# Reading a Minibinder Interface on a Zinc Finger CGNR Domain Protein

One arginine stands out on this target. It lies in a loop just after a strand, and in the starting design it meets both the binder's middle loop and its second helix. A long, positively charged side chain like this can pair with an acid, stack against a flat ring or repel another positive charge, so the binder residues around it face a demanding neighbor.

The target is the zinc finger CGNR domain-containing protein from Streptomyces fagopyri, possibly one domain of it. The binder is a minibinder of 63 residues. Nothing here was measured in a laboratory: the structures and the binding effects are all computed predictions.

Target sequence: MLGFLNTRANAAGDPEVFASPDGFADWARGENLPTAGTVVTESDAVAARELRDALVTVLLAHADDRTLSDEEVADAEARLVQASVRYPLISLISTRGARLTGASTGTPGILGTVVAAVTQLALHDDWARLKACCNPPCHTAFVDRTRNRAARYCSPACNSQVSMRALRERRRNPPA

Starting design: MYTEEELRQMARIIARLLFRTNPNGRVIGVIPDDDDKSDDEQDEEMIDWLAEILRSVQNGESQ

Predicted starting complex, target first:
């Protein structure tokens, strides 16, 4: 079962999990998230992909992805603000503390559960350690636990792939 | 205050929800070198780290 941040098609052969309404519904069911008996639509699958992609963009920014423009980051952040309106959260306050969870059922509840989980992590200063791999065919979400907080790739294999791609590009298009 | 076991259970739920990968379903961490650790030990360290974040947020701490 792939986590929400890793549902994009990639070069490892994983298909786009949210390619269809059925794919999104199957994913939510596998995560024990309530579909609440509602019909899942193509617009629900689009919404899931848009939320996932906005989050991955933020995680790439944490990894200092060199291909990412300031505009792309700002667009992703704006989409996350809109997601907070579309997928409302509730706080569950008790004598023991507070938790966040999705407020709704169906797709807004499913995506709200994702937003709640991310929000709890984003409230911590170590939020910047949650990254996406800067190898474009990969983009796997990972946690940078290195002391210098400078990891850009999820694995040595992805680091090697980027280095080899850069070497081939220099040979074809030498720096001016 | 949630107990440490409750925080770890929340961390496992978050790890599954957000970060699990193929082929082995791991939460991927780039940890400074510990070739002696098994995959299971590394996965538990990742869960410990996520639980620490959740505990820190619960207590109002900023790291």
């Amino acid at each position: 079962m792939l986590g929400f941040l890793n549902t994009r098609a990639n070069a490892a052969g994983d298909p786009e999990v949210f390619a269809s309404p059925d794919g999104f519904a199957d994913w939510a069911r596998g995560e024990n998230l309530p579909t609440a008996g509602t019909v899942v639509t193509e617009s629900d699958a689009v919404a899931a992909r848009e939320l996932r992609d906005a989050l991955v963009t933020v995680l790439l920014a944490h990894a200092d992805d060199r291909t990412l423009s300031d505009e792309e980051v700002a667009d992703a952040e704006a989409r996350l603000v809109q997601a907070s309106v579309r997928y409302p959260l509730i706080s569950l306050i008790s004598t023991r503390g507070a938790r966040l969870t999705g407020a709704s059922t169906g797709t807004p509840g499913i995506l709200g559960t994702v937003v709640a989980a991310v929000t709890q992590l984003a409230l911590h200063d170590d939020w910047a350690r949650l990254k996406a791999c800067c190898n474009p065919p990969c983009h796997t979400a990972f946690v940078d636990r290195t002391r210098n907080r400078a990891a850009r790739y999820c694995s040595p294999a992805c680091n090697s792939q980027v280095s080899m791609r850069a070497l081939r590009e220099r040979r074809r298009n030498p720096p001016a | 205050m949630y107990t440490e076991e409750e925080l770890r259970q929340m961390a496992r739920i978050i790890a599954r929800l957000l970060f699990r990968t193929n082929p082995n379903g791991r939460v991927i961490g780039v940890i400074p070198d510990d070739d002696d650790k098994s995959d299971d030990e590394q996965d538990e360290e990742m869960i410990d780290w996520l639980a620490e974040i959740l505990r820190s947020v619960q207590n109002g701490e900023s790291q």

The arginine is the target's Arg145. In the binder, helix 1 leads into a loop, and helix 2 follows. The starting design is the first baseline. Each mutant is built on the current baseline and replaces it only if it is predicted to bind better.

## The middle loop beside Phe142 and Arg145

What happens when p.Val30Ala trims a nonpolar side chain in the binder's middle loop?

Result: Predicted affinity is essentially unchanged, and the baseline stays. Val30 rests against the target's Phe142, Ala151 and Cys154, and its backbone pairs with those of Val143 and Arg145. Ala30 keeps the backbone pairing with Val143 but not with Arg145, and now lies against Asp144. The binder's Glu45 also loses its backbone hydrogen bond to Arg145. Alanine is smaller but still nonpolar, which may be why the loop tolerates it.

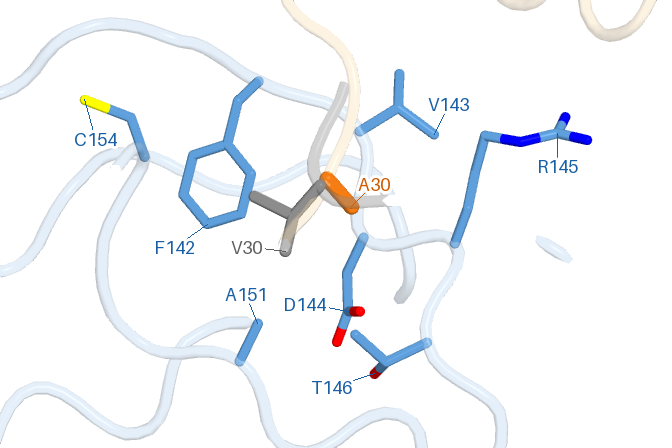
Close-up of p.Val30Ala, with the old side chain in gray, the new one in orange and target residues including Phe142, Val143 and Arg145 in blue. Only one of the repeated predictions is pictured each time, with dashes for its possible hydrogen bonds; the description keeps to bonds found in a majority of the models.

What if the same position gets a larger side chain, p.Val30Leu, while p.Met46Tyr puts an aromatic ring in helix 2?

Result: Predicted affinity is lower, and neither replacement is kept. Leu30 only grazes Arg145 and Cys154, and the backbone pairing with Val143 and Arg145 is gone. Met46 touches both Val143 and Arg145, whereas Tyr46 keeps only Val143. The binder's Arg20 gains a hydrogen bond to the backbone of Met1, and Ile31 reaches Phe142, but Ile53 loses Leu121. The added bulk at both positions may fit poorly, though the pair cannot be separated.

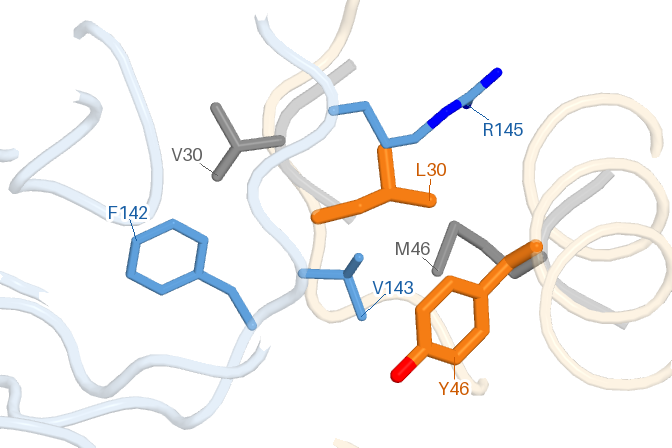
Close-up of p.Val30Leu and p.Met46Tyr, with the old binder laid onto the new pose, near the target's Phe142, Val143 and Arg145.

## The end of helix 1

How does the end of helix 1 respond to p.Leu18Trp, a much larger side chain, combined with p.Phe19Leu, which removes a ring from the next residue?

Result: The mutant is predicted to impair binding severely, and the baseline stands. Leu18 sits against the target's Leu5, Ala117 and Val118, while Phe19 covers Leu5, Leu121 and Leu130. The model finds no reliable placement for the mutant, so its new contacts cannot be read. A plausible reason is size: tryptophan may be too large for Leu18's site, and leucine may fill Phe19's too little.

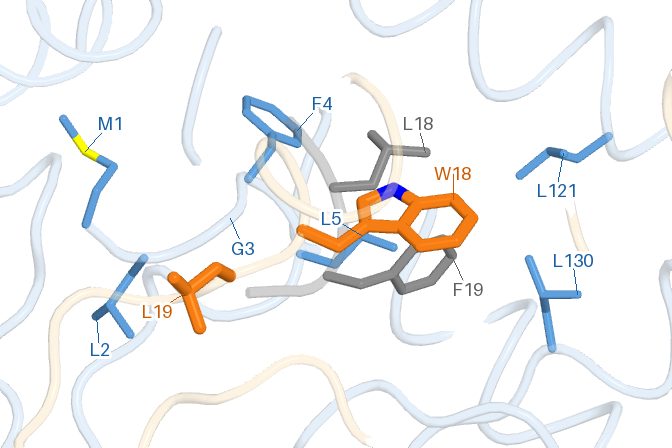
Close-up of p.Leu18Trp and p.Phe19Leu, with the variant laid onto the earlier design's pose, near the target's Phe4, Leu5, Leu121 and Leu130.

Can helix 1 accept p.Glu6Gly, which removes an acid, and p.Leu17Lys, which adds a positive charge, alongside the small trim p.Leu50Val in helix 2?

Result: Predicted affinity is far lower, so all three replacements are dropped. In the baseline, Glu6 forms a salt bridge with the target's Arg96. Leu17 lies against Trp27, Thr113 and Val114, and Leu50 just reaches Leu121. Again there is no dependable placement to compare. A charged lysine probably suits Leu17's largely nonpolar surroundings badly, but the loss of Glu6's charge could matter too.

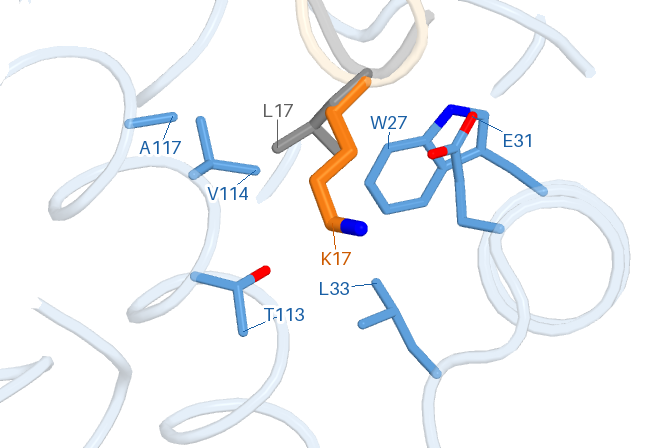
Close-up of p.Leu17Lys near the target's Trp27, Glu31, Thr113 and Val114.

What if Leu17 stays nonpolar but shrinks, as p.Leu17Ala, while p.Glu6Asn swaps the acid for a neutral polar side chain?

Result: This mutant is also predicted to impair binding severely, and the baseline does not move. The contacts at stake are the same: Leu17 with Trp27, Thr113 and Val114, and Glu6 with Arg96. No trustworthy arrangement emerges for the mutant. Alanine is probably too small to fill leucine's place, and asparagine has no charge to offer Arg96. The two effects remain entangled.

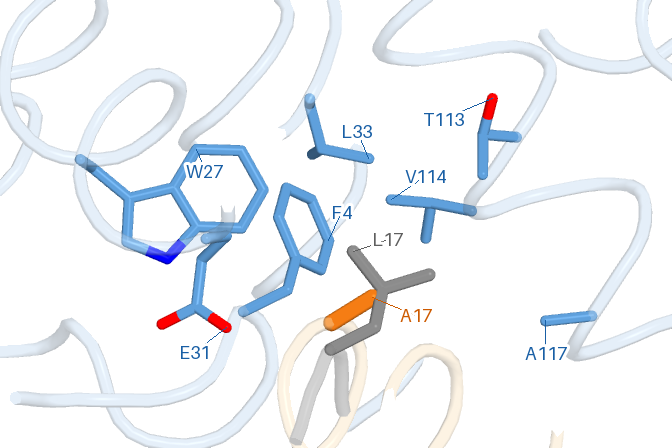
Close-up of p.Leu17Ala near the target's Phe4, Trp27, Thr113 and Val114.

## The loop after helix 1

What follows when p.Thr21Arg places a long, charged side chain just after helix 1, and p.Ile31Gln makes the middle loop more polar?

Result: Predicted affinity is higher, and both replacements enter the baseline. Thr21 has only slight contact with the target's Leu2, Asn6 and Thr140, while Arg21 lies firmly against Thr140. Ile31 gives up its contact with Arg145, and Gln31 just brushes Ala157. Elsewhere, Arg20 reaches Met1 and Val27 reaches Pro137 and Cys138, while Val30 loses Cys154. The longer arginine may simply reach more of the target, but the gain belongs to the pair.

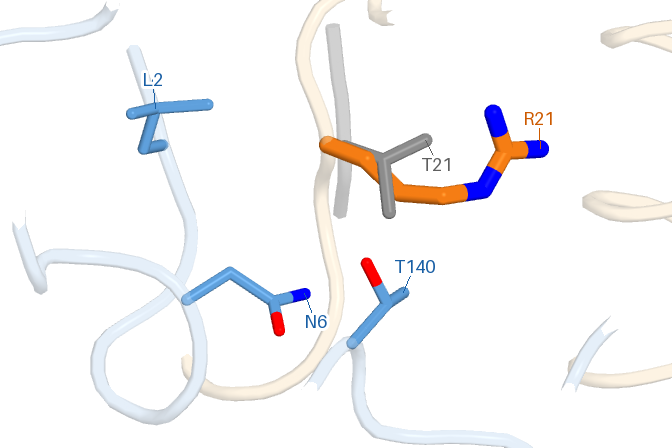
Close-up of p.Thr21Arg near the target's Leu2, Asn6 and Thr140.

## The binder's first residues and helix 2

What do p.Tyr2Phe, which removes a hydroxyl near the start of the binder, and p.Glu45Lys and p.Asp48Gln, which remove acids from helix 2, do together?

Result: The mutant is predicted to impair binding, and the baseline holds. Phe2 still covers Arg96 and adds Arg99, so the ring contact survives. Glu45 lies against Val143 and Arg145, but Lys45 only skims Arg145. Asp48's slight contact with Arg145 disappears in Gln48. The whole binder also shifts. Putting a positive lysine near a positive arginine is a likely handicap, though no single replacement can be blamed.

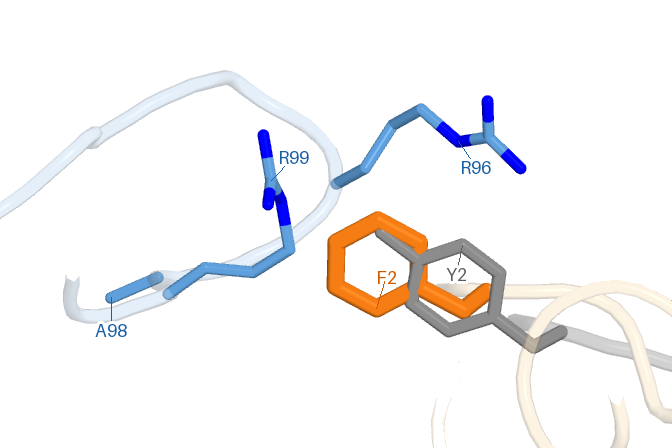
Close-up of p.Tyr2Phe near the target's Arg96, Ala98 and Arg99.

## The middle of helix 1 and the turn after it

How does p.Ile14Asn, a polar side chain in place of a greasy one midway along helix 1, fare alone?

Result: Predicted affinity is lower, and Ile14 remains. The direct change is small: Ile14 lightly touches the target's Leu121, and Asn14 lightly touches Ala117. The binder's Ser56 also loses His124. Polar asparagine is probably less at home beside these nonpolar residues, although such slight contacts do not fully account for the drop.

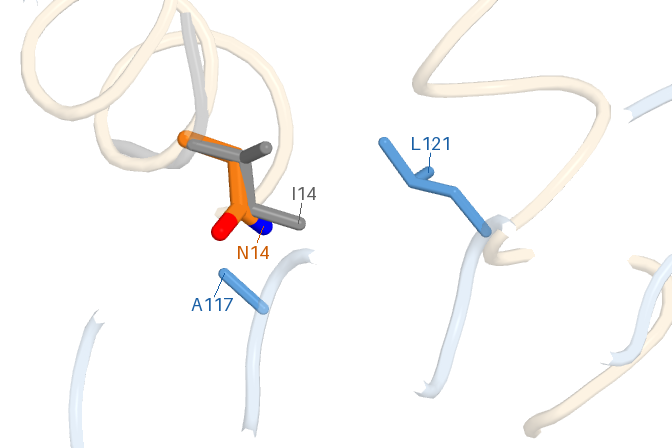
Close-up of p.Ile14Asn near the target's Ala117 and Leu121.

What does p.Arg20Pro do, exchanging a long, charged side chain for a compact, rigid one in the turn after helix 1?

Result: The mutant is predicted to impair binding, so Arg20 is retained. Its side chain hydrogen-bonds to the backbone of Met1 and covers Met1 and Leu2, while its own backbone bonds with Gly3 and Asn6. Pro20 keeps only a contact with Asn6. The binder shifts, and Phe19 loses both Leu121 and its backbone bond to Asn6. Some contacts appear, including Ile14 with Ala117. Proline's side chain has no polar group to replace what arginine supplies, which plausibly explains the loss.

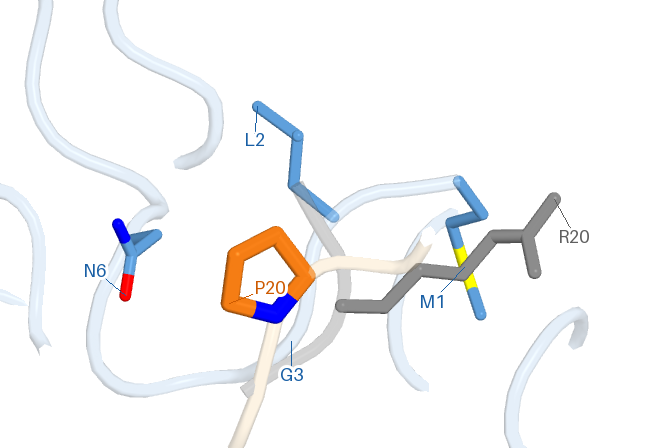
Close-up of p.Arg20Pro near the target's Met1, Leu2, Gly3 and Asn6.

## Phe19 and its neighbors

What if p.Phe19Asp turns an aromatic residue into an acid, while p.Asn22Ile makes a nearby polar loop residue nonpolar?

Result: Predicted affinity falls sharply, and the baseline is unchanged. Phe19 covers the target's Leu5, Leu121, Leu130 and Ala141, and Asn22 hydrogen-bonds to Asp14. Neither new residue holds any steady contact. The binder moves, giving up the Glu6 salt bridge with Arg96 while Arg12 finds a new one with Glu31. An acid is a poor match for the nonpolar patch under Phe19, a likely but not isolated cause.

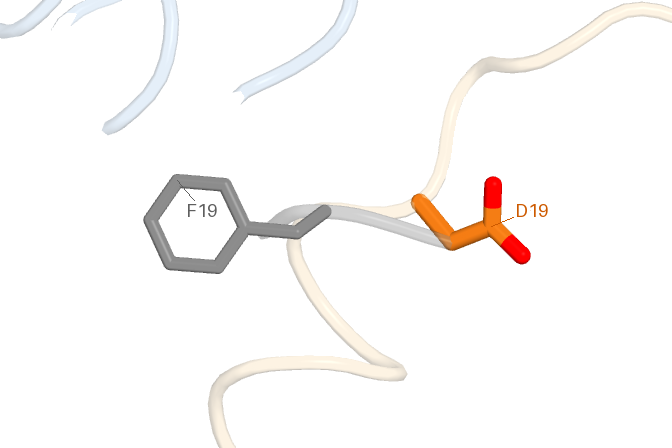
Close-up of p.Phe19Asp, with the old binder laid onto the new pose and no target residue close enough to be drawn.

Are gentler changes accepted here: p.Leu17Val, slightly smaller, with p.Phe19Tyr, which keeps the ring but adds a hydroxyl?

Result: The mutant is predicted to impair binding severely, and both original residues stay. Leu17 still has Trp27, Thr113 and Val114 to cover, and Phe19 has its nonpolar patch. The model offers no reliable view of what replaces those contacts. Valine may underfill the first site, and tyrosine's polar hydroxyl may sit badly in the second, but the two cannot be told apart.

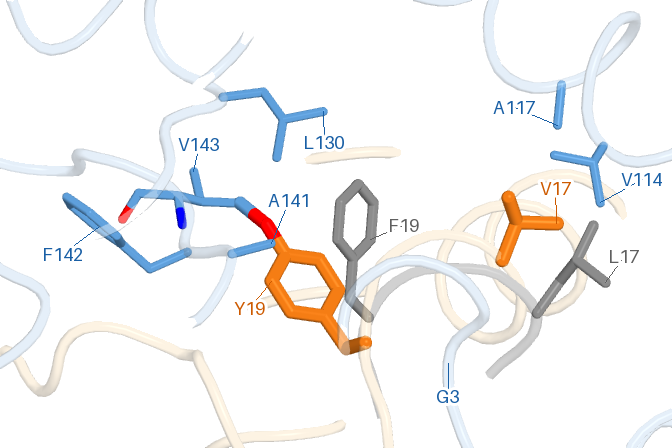
Close-up of p.Leu17Val and p.Phe19Tyr near the target's Val114, Ala117, Leu130, Ala141 and Val143.

What about p.Leu18Phe, a nonpolar but bulkier residue, with p.Gln63Leu at the binder's last position?

Result: Predicted affinity is far lower, and the baseline remains. Leu18 lies against the target's Leu5, Ala117 and Val118, and its backbone bonds with Phe4 and Leu5. Gln63 contributes a backbone hydrogen bond to Asp125. No dependable placement is found for the mutant. Phenylalanine's ring may be too big for the space leucine occupies, with the caveat that Gln63 changes as well.

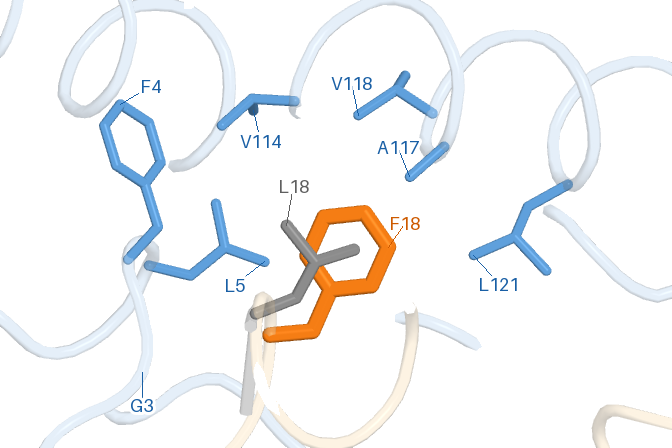
Close-up of p.Leu18Phe near the target's Leu5, Ala117, Val118 and Leu121.

## Charges facing Arg99, Asp126 and Arg145

What happens when p.Met10Glu adds an acid to helix 1, p.Pro32Ser makes the middle loop more polar, and p.Glu52Arg reverses a charge in helix 2?

Result: The mutant is predicted to improve binding, and all three replacements join the baseline. Met10 merely rests against the target's Arg99, whereas Glu10 forms a salt bridge with it. Arg52 exchanges Glu52's salt bridge with Arg145 for one with Asp126. Pro32 has no steady contact, and Ser32 brushes Arg145 and Thr146. The binder shifts, so Ile14 meets Ala117 while Asn22 loses Asp14. Opposite charges at positions 10 and 52 fit the gain, but their shares are unknown.

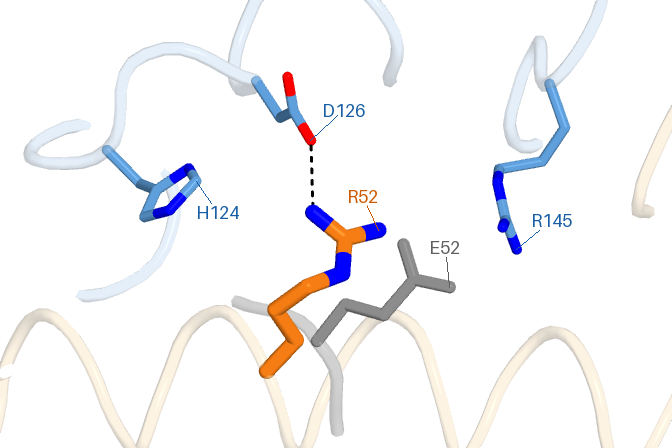
Close-up of p.Glu52Arg near the target's His124, Asp126 and Arg145.

## Leu18 alone

What does p.Leu18Glu, an acid in place of a nonpolar side chain, do with nothing else changed?

Result: Predicted affinity is far lower, and Leu18 stays. It lies against the target's Leu5 and Val118 and shares a backbone bond with Leu5. The mutant has no reliable placement, so its contacts are unknown. Here the loss does belong to one replacement, and a charge among nonpolar neighbors is the likely reason.

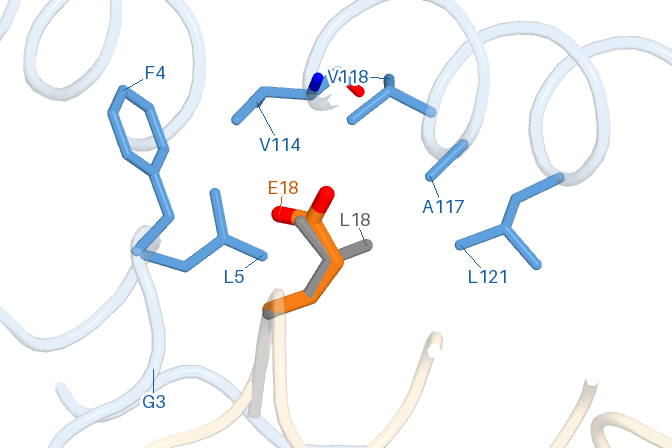
Close-up of p.Leu18Glu near the target's Leu5, Ala117, Val118 and Leu121.

## Helix 2 against Gln120 and Leu121

How do p.Ser32Asp, a new acid in the middle loop, and p.Gln58Tyr, a large ring late in helix 2, act together?

Result: Predicted affinity is lower, and neither is adopted. Asp32 does settle more closely against Arg145. Tyr58 keeps its hydrogen bond to Gln120 and its contact with Arg99, but loses Ala98, including the backbone bond there. Tyr2 also loses Gly97, and Val57 loses Leu123. Tyrosine's bulk may disturb this edge, though the change at Ser32 leaves that uncertain.

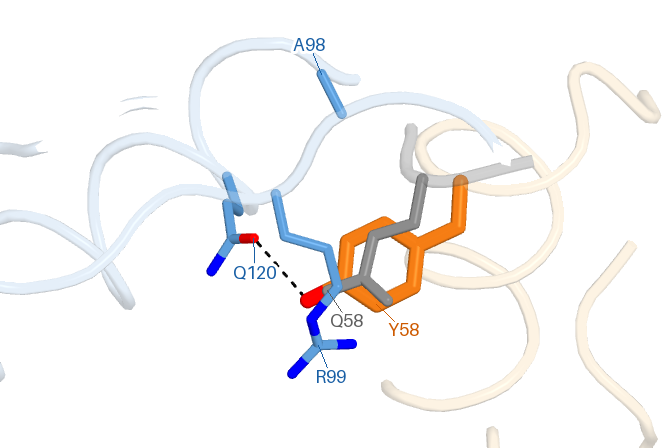
Close-up of p.Gln58Tyr near the target's Ala98, Arg99 and Gln120.

Do conservative changes pass: p.Glu6Asp, an acid one carbon shorter, with p.Leu50Ile and p.Ile53Met, both still nonpolar?

Result: The mutant is predicted to impair binding, and the baseline is kept. Asp6 preserves the salt bridge with Arg96, and Ile50 stays against Leu121. Met53 keeps His124 but loses Leu121. Nearby, Val57 loses Gln120 and Leu123, and Gln58 loses its backbone bond with Ala98. Side-chain shape may matter along helix 2 even when polarity is preserved, but no one replacement is isolated.

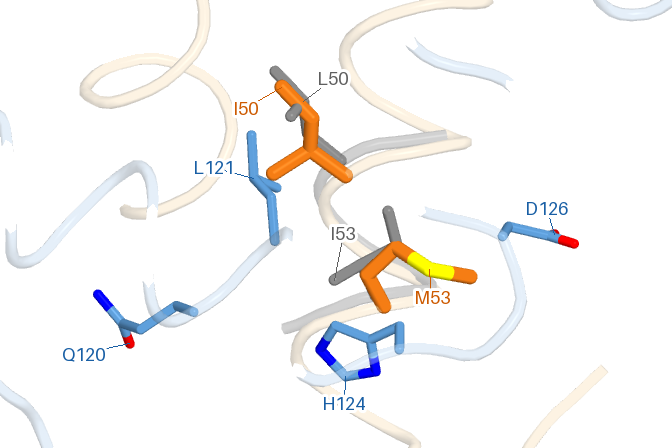
Close-up of p.Ile53Met and p.Leu50Ile near the target's Gln120, Leu121, His124 and Asp126.

## The loop before helix 2

What does p.Lys37Leu do, replacing a charged side chain with a nonpolar one in the loop ahead of helix 2?

Result: Predicted affinity is higher, and Leu37 joins the baseline. Neither Lys37 nor Leu37 holds a steady contact with the target. The differences lie elsewhere: Phe19 gains Val143 and a backbone bond with Gly3 but loses Leu5 and Asn6, and Arg20 forms a salt bridge with Asp14. How position 37 would cause this is not clear from the contacts.

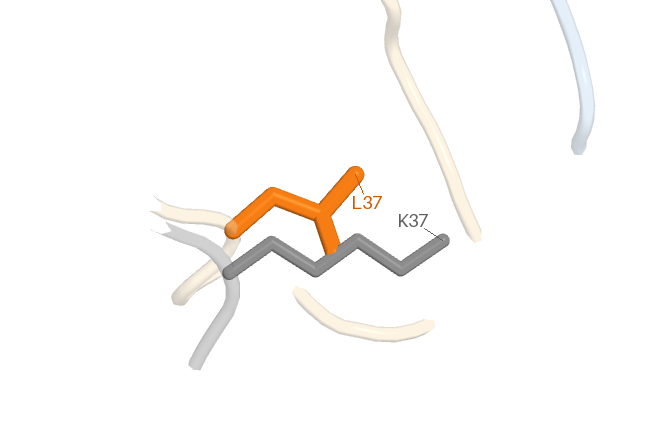
Close-up of p.Lys37Leu, with no target residue close enough to be drawn.

## The assembled interface

The last baseline is the best design overall. It carries p.Met10Glu, p.Thr21Arg, p.Ile31Gln, p.Pro32Ser, p.Lys37Leu and p.Glu52Arg, and its predicted affinity is much higher than that of the starting design.

Final design: MYTEEELRQEARIIARLLFRRNPNGRVIGVQSDDDDLSDDEQDEEMIDWLARILRSVQNGESQ

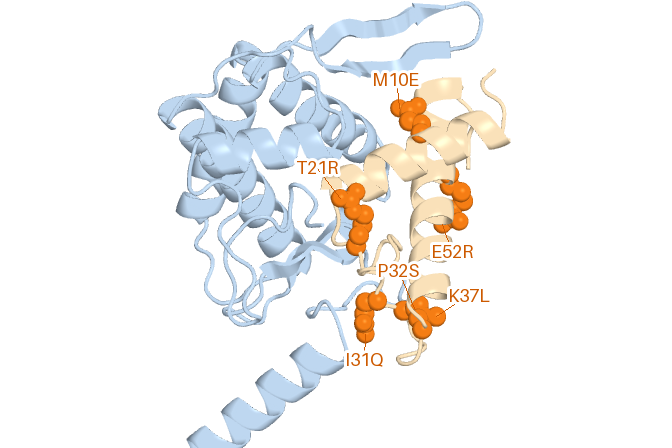
The whole final complex, with the target in pale blue, the binder in pale orange and the side chains that differ from the start as orange spheres.

## What this target wants from a binder

The predictions favor a nonpolar core at the end of helix 1. Leu17 faces the target's Trp27, Thr113 and Val114, Leu18 faces Leu5 and Val118, and Phe19 covers Leu130, Ala141 and Val143. Every replacement tried at these positions accompanies a large predicted loss, but only p.Leu18Glu is tested alone. The safest reading is to keep leucine, leucine and phenylalanine, and above all to avoid a charge at position 18. Ile14 also does better than asparagine.

Around that core, the target's charges call for partners of opposite sign. Glu6 and Glu10 both pair with arginines, Arg96 and Arg99. Keeping an acid at position 6 looks sensible, although p.Glu6Asp preserves the pairing in a mutant that still scores lower. In the final model, Arg20 pairs with Asp14 and Arg21 with Glu31. Proline at position 20 is best avoided.

Near Arg145, Glu45 supplies a fitting negative charge, and lysine there is a doubtful choice. Arg52 needs more caution: it arrives in a favorable mutant, yet the final model places it close to Arg145, a like charge. The middle loop tolerates alanine at position 30 and gains from backbone pairing with Val143. Along helix 2, Leu50, Ile53 and Gln58 are reasonable to keep, since the mutants altering them are predicted to bind less well, always with other changes present. Leu37 is favored too, for reasons the contacts leave open.